# Minibinder variants against a cyanobacterial NTF2 family protein

The target is a nuclear transport factor 2 family protein from Cyanophyceae.

Target sequence: MARETEPALTEPLQLLTNAVVLSYFDHFNQANFTAVANLFAVEGQLLPPFESAIVGREAIASYLAAEAKGMKAIPQESTETSLPTGETEVQVMGQVQTPLFSVRVSWQFVLSPDSEIRSVRIKLLAALRELLHLKH

Starting binder sequence: QSFFYELLRRQLDYVIEIARRLLEEIEEEEEEEEEEEEEEEEEAIQALLWGAFMFAYRMYRRLILAQ

The two are predicted to dock like this:
Amino acid sequence: MARETEPALTEPLQLLTNAVVLSYFDHFNQANFTAVANLFAVEGQLLPPFESAIVGREAIASYLAAEAKGMKAIPQESTETSLPTGETEVQVMGQVQTPLFSVRVSWQFVLSPDSEIRSVRIKLLAALRELLHLKH
Amino acid sequence: QSFFYELLRRQLDYVIEIARRLLEEIEEEEEEEEEEEEEEEEEAIQALLWGAFMFAYRMYRRLILAQ
Repeated sequence: MARETEPALTEPLQLLTNAVVLSYFDHFNQANFTAVANLFAVEGQLLPPFESAIVGREAIASYLAAEAKGMKAIPQESTETSLPTGETEVQVMGQVQTPLFSVRVSWQFVLSPDSEIRSVRIKLLAALRELLHLKH
Repeated sequence: QSFFYELLRRQLDYVIEIARRLLEEIEEEEEEEEEEEEEEEEEAIQALLWGAFMFAYRMYRRLILAQ
């Protein structure tokens, strides 16, 4: 056997590599919702759990300022897929934390070929039974 | 945590308890319903709980974080 020992114990864990999606989380976690919204295409959509789509940069910034300020989005896993349309799909799984509660969620980003966010759909990953036992 | 945090937490716990009882009622009726119909009922309870979480957080921001 000629393989050398892998130095895996010293390598950082890569959670997310897409630059636009990384910027989304960075701006979101700084509560810079105008910068978040500017990552979207002009008619881009943010789809919160169980709600109709929020369409357009101004609406997205206003929605996030009203509903999401103070939340911390913590990505934990991601998968990137190139679509036949030239779009890029980035599925992210992680948590949203607030001082009042924390929940597991997924973000499904669809990026244009120009790397603007066309949509992000946010779903609860927590099953109903998990929500019934949710603690801070 | 502040007094308002504890008040909001208690209200959320109350809604959680109501949702738990609704789920138990749906599960007791499970044998007579189609699987798709049961999944729709559970999703409706999930949406109700999530709405309550978001409402509580909005109140938390307005009352506790001075936002």

All structures and outcomes here are computed predictions, and none has been tested by experiment.

## 1. F53L

When F53L is applied to the starting design, the first reference, predicted binding persists about unchanged. Phe53, in the binder's second helix, lies against target Phe101, Leu131 and Leu134. The smaller leucine reaches only Phe101. Elsewhere the binder loosens around target Leu128 and Leu132 but gains contact at Pro99 and Leu100, which may offset the loss. The reference stays.

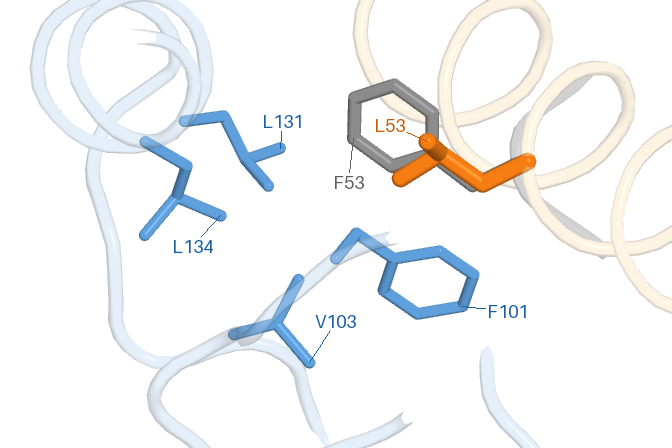
F53L near target Phe101, Leu131 and Leu134, with the old side chain gray, the new one orange and target residues blue. Throughout, dashed lines are the polar contacts of just the one model drawn; only those that persist from model to model count as bonds in the text.

## 2. E42M/Y57F

If E42M/Y57F is introduced, binding is expected to improve, and this variant becomes the reference. Both sites are in the second helix. Met42 meets target Leu128 as Glu42 does, but without placing a charge beside a nonpolar side chain. Phe57 gives up the tyrosine's hydrogen bonds to the backbone of target Lys69 and Met71, keeps its packing on Met71, Thr98 and Phe101, and adds Gly70. Those hydrogen bonds appear dispensable, though neither substitution can be credited alone.

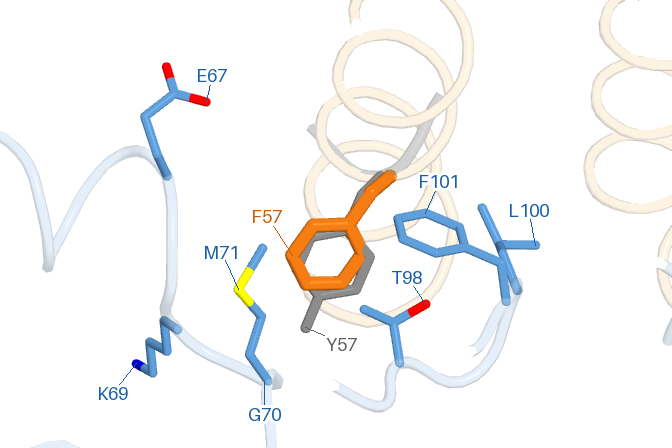
Y57F among target Lys69, Gly70, Met71, Thr98 and Phe101.

## 3. F53L

Judged against the new reference, F53L again confers no real change in predicted binding. This time the binder's leucine holds target Leu134 as well as Phe101, losing only Leu131, and binder Arg9 regains a hydrogen bond to the backbone of target Leu100. The position seems to work without an aromatic ring. The substitution is not carried forward.

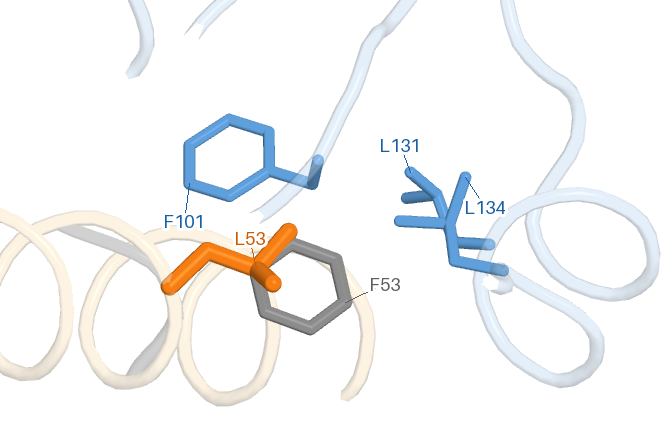
F53L beside target Phe101, Leu131 and Leu134.

## 4. M54F/R61K

For the M54F/R61K variant, predicted binding deteriorates sharply, and the binder has no reliable placement on the target. In the reference's second helix, Met54 rests on target Met71, and Arg61 hydrogen-bonds to the backbone of target Ala65, Ala66 and Lys69. A rigid ring may fit poorly where flexible methionine sits, and lysine keeps the charge but lacks arginine's broad array of donors. Either could be responsible, and both are dropped.

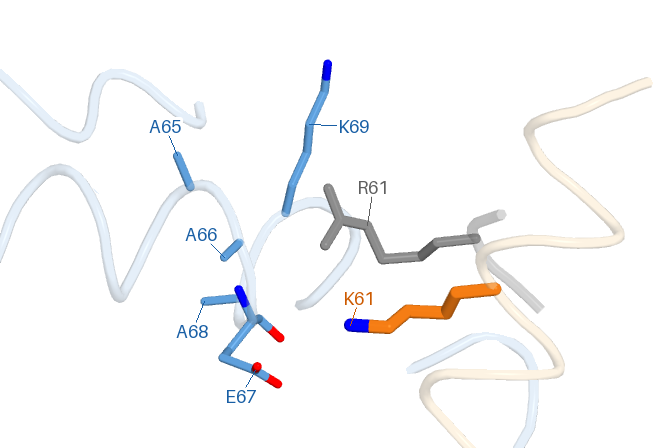
R61K near target Ala65, Ala66 and Lys69, with the variant laid onto the earlier design's pose.

## 5. I16V

Under I16V, computed affinity holds roughly steady. This first-helix residue touches target Leu132 as either isoleucine or valine, so the extra carbon of isoleucine apparently adds little. The reference keeps Ile16.

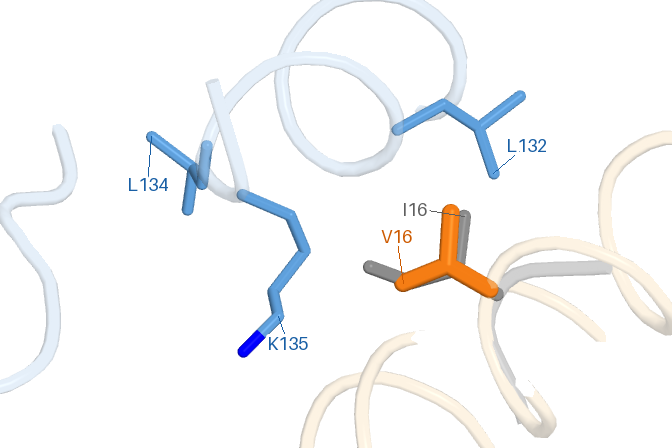
I16V near target Leu132, Leu134 and Lys135.

## 6. Q46Y/F57H

After Q46Y/F57H, the predicted affinity is lower, and the reference stands. Binder Tyr46 keeps the glutamine's contacts with target Phe50, Leu131 and the Ala126 backbone, and extends to Leu124 and Leu128. Binder His57 keeps the phenylalanine's neighbors and adds a hydrogen bond to the target's Lys69 backbone. These richer contacts do not explain the decline. Burying a polar imidazole against target Met71 and Phe101 may be costly, but the tyrosine could also be at fault.

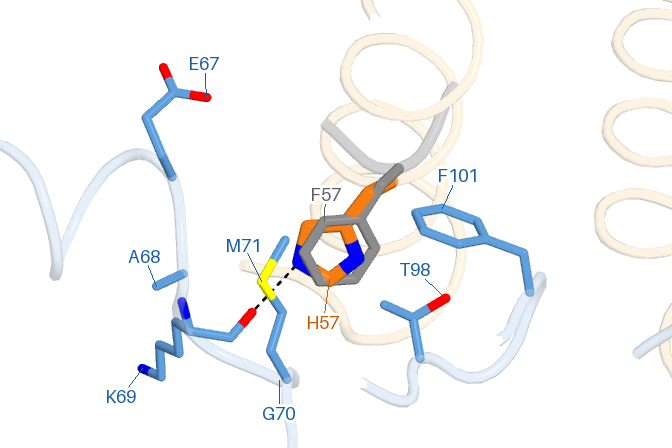
F57H among target Lys69, Gly70, Met71, Thr98 and Phe101.

## 7. F57E/Y60N

When F57E/Y60N is applied, binding should weaken, and the modelled complex has no dependable arrangement. In the reference, Phe57 covers target Gly70, Met71, Thr98 and Phe101, while Tyr60, a helical turn along, covers Pro99 and Leu100. Replacing both rings with smaller polar groups, one of them charged, plausibly leaves this largely nonpolar surface without a partner. Neither is kept.

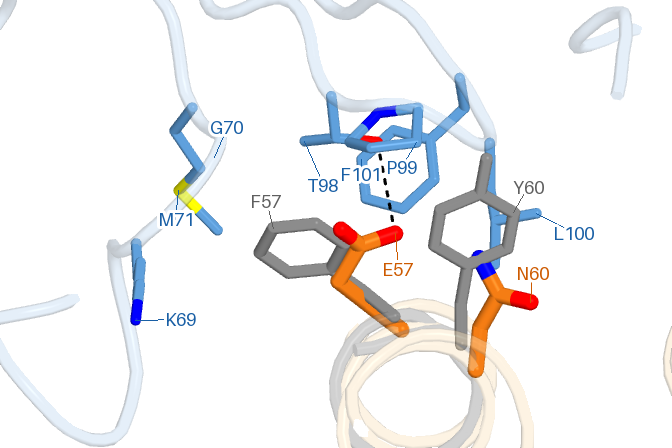
F57E/Y60N with target Met71, Thr98, Pro99, Leu100 and Phe101.

## 8. A56L

If A56L is introduced, binding is predicted to improve, and the variant becomes the reference. The contacts offer no explanation: this second-helix position only grazes target Leu100 with either side chain. Binder Gln46 and Phe53 even lose target Leu131, and binder Leu49 loses Leu132. The larger leucine might steady the binder's own helices, but that is conjecture.

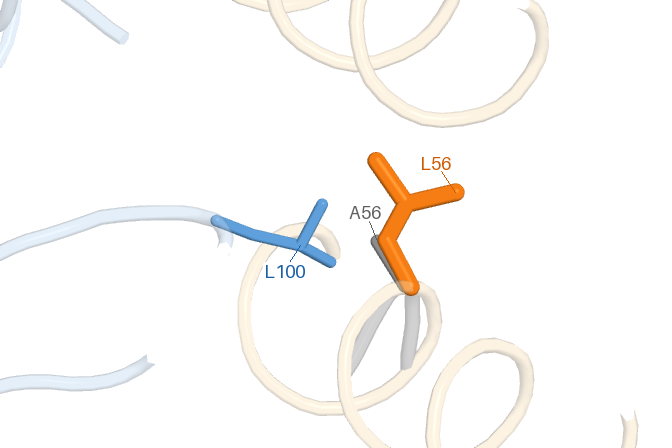
A56L beside target Leu100.

## 9. L12A/F53L/I64V

Judged against the reference, L12A/F53L/I64V confers improved predicted binding and is carried forward. In the first helix, Leu12 only skims target Leu100, whereas Ala12 sits against it and binder Leu8 joins in. The smaller side chain may let the helix approach this loop more closely. Binder Leu53 keeps target Phe101 but loses Leu134, and position 64 makes no lasting contact before or after.

Binder Ile16 and Leu23 also release target Leu132 and Arg129, continuing the drift away from the target's C-terminal end. F53L alone is neutral in earlier backgrounds, which makes Ala12 an appealing but unproven source of the gain.

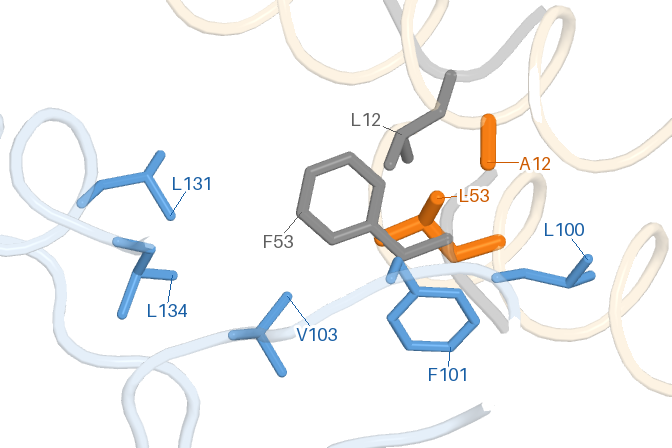
F53L and L12A near target Leu100, Phe101 and Leu134.

## 10. A12S/L23G/R61A

For the A12S/L23G/R61A variant, predicted binding falls steeply, with no trustworthy binding geometry. Serine puts a hydroxyl where binder Ala12 meets target Leu100. Glycine removes the side chain with which binder Leu23 touches target Leu128, and tends to destabilize helices. Alanine cannot make binder Arg61's hydrogen bond to the target's Ala66 backbone. Any of these could contribute, and the reference stays.

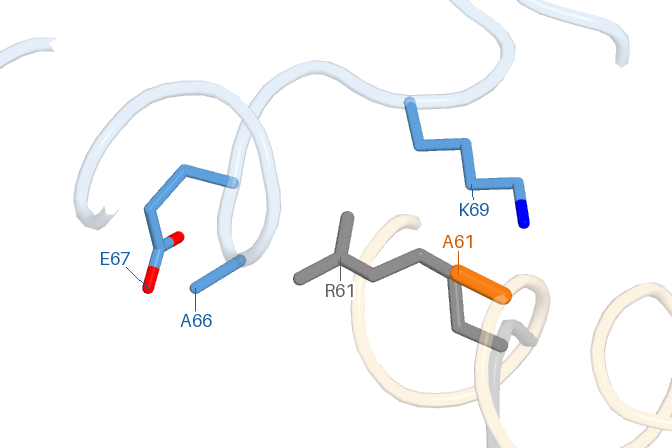
R61A near target Ala66, Glu67 and Lys69.

## 11. F4I/R20T/Q46L

Under F4I/R20T/Q46L, computed affinity goes up, giving a new reference. Binder position 4 has no persistent target contact in either form. Further along the first helix, Arg20 only brushes target Leu128, while the compact Thr20 settles on it and binder Leu23 loses it. Binder Leu46 meets target Phe50 and Ala126 just as glutamine does, but its hydrocarbon side chain is probably a better match for them. The separate contributions are unresolved.

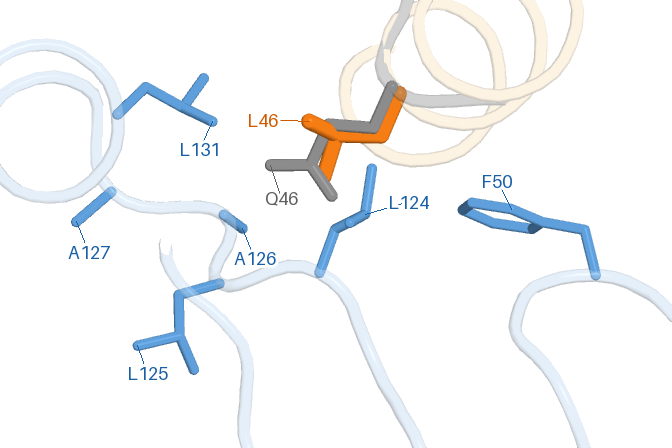
Q46L near target Phe50, Leu124 and Ala126.

## 12. F55Y

After F55Y, the predicted affinity is about the same. Neither ring at this second-helix position holds a contact with the target, so the added hydroxyl has no evident partner there. The reference keeps Phe55.

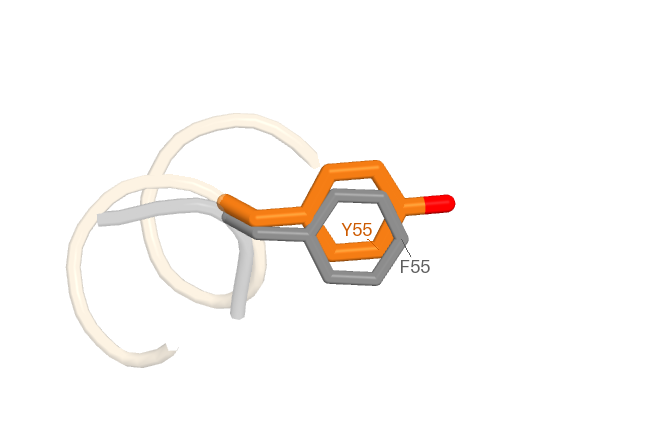
F55Y, with no target residue close enough to be drawn.

## 13. A12L/L49Y/W50F

When A12L/L49Y/W50F is applied, binding should weaken greatly, and the variant is set aside. The binder's Trp50 spans target Pro49, Phe50, Leu124 and Phe101, and the smaller phenylalanine no longer reaches Phe101. Restored binder Leu12 only grazes target Leu100 and Phe101, and binder Tyr5 loses Pro99. Binder Tyr49 gains target Leu131, a contact Leu49 lacks, without rescuing the variant. Losing the indole's reach and crowding the Leu100 loop are both plausible causes.

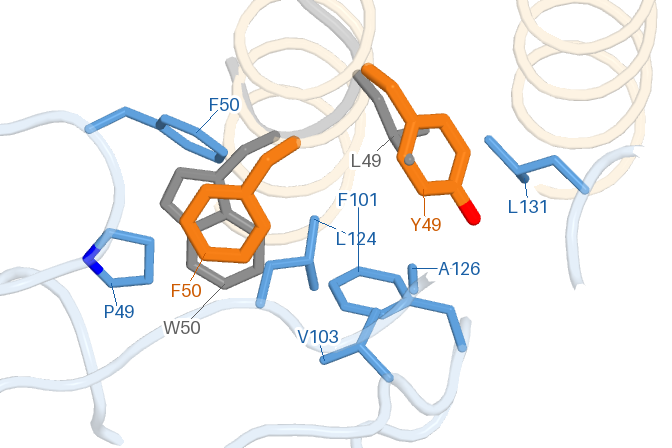
Binder substitutions W50F and L49Y near target Pro49, Phe50, Phe101, Leu124 and Leu131.

## 14. L53I/F57E

If L53I/F57E is introduced, binding is expected to weaken markedly, so the reference stands. Binder Ile53 touches target Phe101 as leucine does. Binder Glu57 hydrogen-bonds to target Thr98 and the Leu100 backbone but abandons Gly70 and Met71, and binder Met54 loses Met71 too. New polar bonds seem a poor exchange for covering that methionine. This agrees with the other variants lacking a nonpolar ring at 57, although isoleucine's branching near the backbone could also matter.

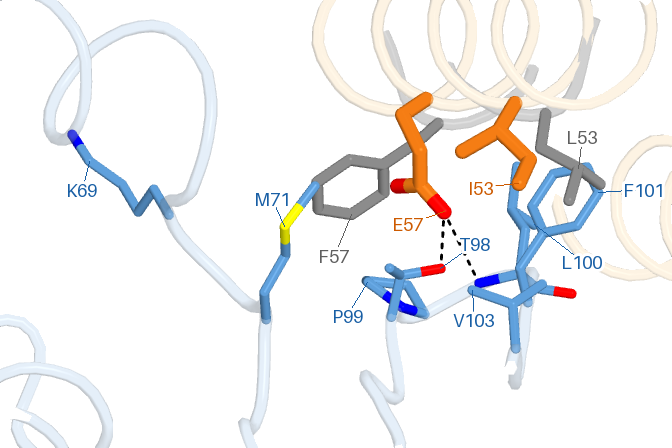
F57E and L53I near target Met71, Thr98, Leu100 and Phe101.

## 15. R9K/E43Q/A52T

Judged against the reference, R9K/E43Q/A52T confers no appreciable change in predicted binding and is not adopted. In the first helix, Lys9 lies on target Leu100 as arginine does. In the second, position 43 stays at the fringe of target Phe50, and position 52 forms no stable target contact. The interface is essentially preserved.

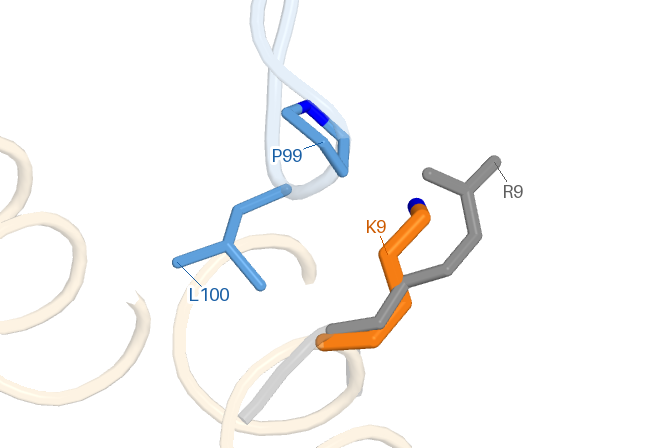
R9K beside target Pro99 and Leu100.

## 16. T20K/Y60V

For the T20K/Y60V variant, predicted binding deteriorates badly, and neither substitution is kept. Binder Lys20 leaves the threonine's partner, target Leu128, for Leu131 and Leu132. Binder Val60 retains target Leu100 but loses Pro99. Aromatic rings stack well on proline, and earlier references tolerate a long cationic residue at 20, so losing the tyrosine is the likelier cause, though it is not isolated.

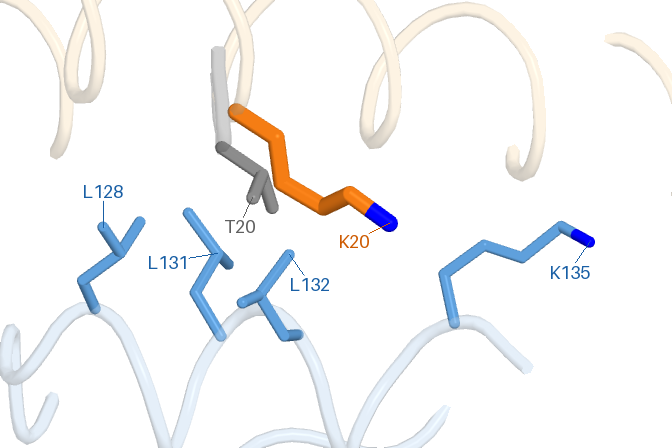
T20K near target Leu128, Leu131 and Leu132.

## 17. R9K

Under R9K alone, computed affinity holds about steady. Either binder side chain rests on target Leu100, presumably through its hydrocarbon stem, so the type of charged tip seems unimportant. The reference keeps Arg9.

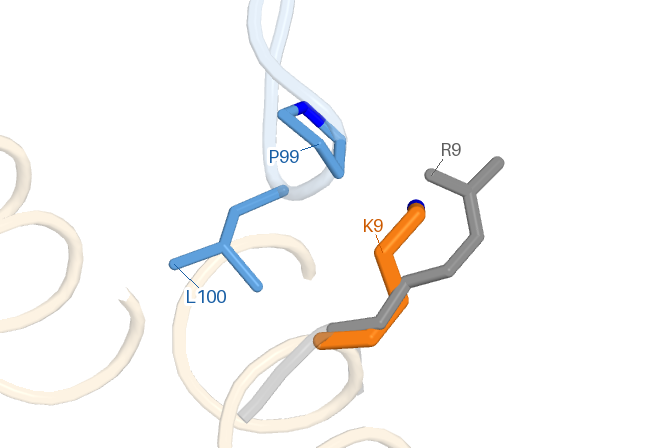
R9K next to target Pro99 and Leu100.

## The best design

Variant 11 is the best overall, carrying F4I/L12A/R20T/E42M/Q46L/F53L/A56L/Y57F/I64V. It is predicted to bind far better than the starting design, and its interface is modelled with confidence.

Final binder sequence: QSFIYELLRRQADYVIEIATRLLEEIEEEEEEEEEEEEEEEMEAILALLWGALMFLFRMYRRLVLAQ

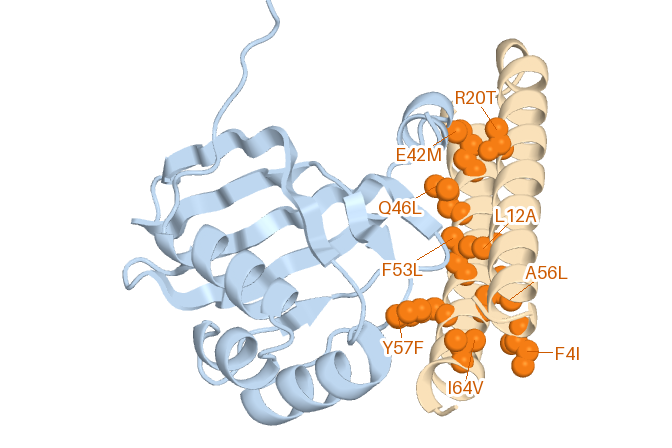
The whole final complex, with the target pale blue, the binder pale orange and side chains that differ from the start as orange spheres.

## What the predictions favor for this target

The predictions favor a mostly nonpolar face on the binder's second helix, though much of the evidence comes from combined substitutions. Position 50 suits a large ring, with tryptophan bridging target Pro49, Phe50, Phe101 and Leu124. Position 57 suits phenylalanine over target Gly70, Met71 and Thr98, and position 60 suits tyrosine over Pro99 and Leu100. Around these, binder Leu46 and Ala47 meet target Phe50, Met54 meets Met71, and either leucine or phenylalanine at 53 meets Phe101. Leucine at 56 is favored for reasons the contacts leave open.

At the polar edge, binder Arg58 forms a salt bridge with target Glu67, though it is never varied, and Arg61 hydrogen-bonds to the Ala66 backbone. Both variants that replace Arg61 lose a reliable placement.

On the first helix, the predictions favor surrounding target Leu100 with binder Tyr5, Leu8, arginine or lysine at 9, and a small alanine at 12. Binder Thr20 and Glu24 rest on target Leu128, while contact with target Leu131 through Leu134 appears dispensable.

The changes to avoid, on this evidence, are polar or charged replacements for binder Phe57, smaller side chains at 50 or 60, and loss of Arg61. Extra hydrogen bonds do not by themselves improve predicted binding, and the favored designs keep target Met71, Pro99, Leu100 and Phe101 covered by nonpolar groups.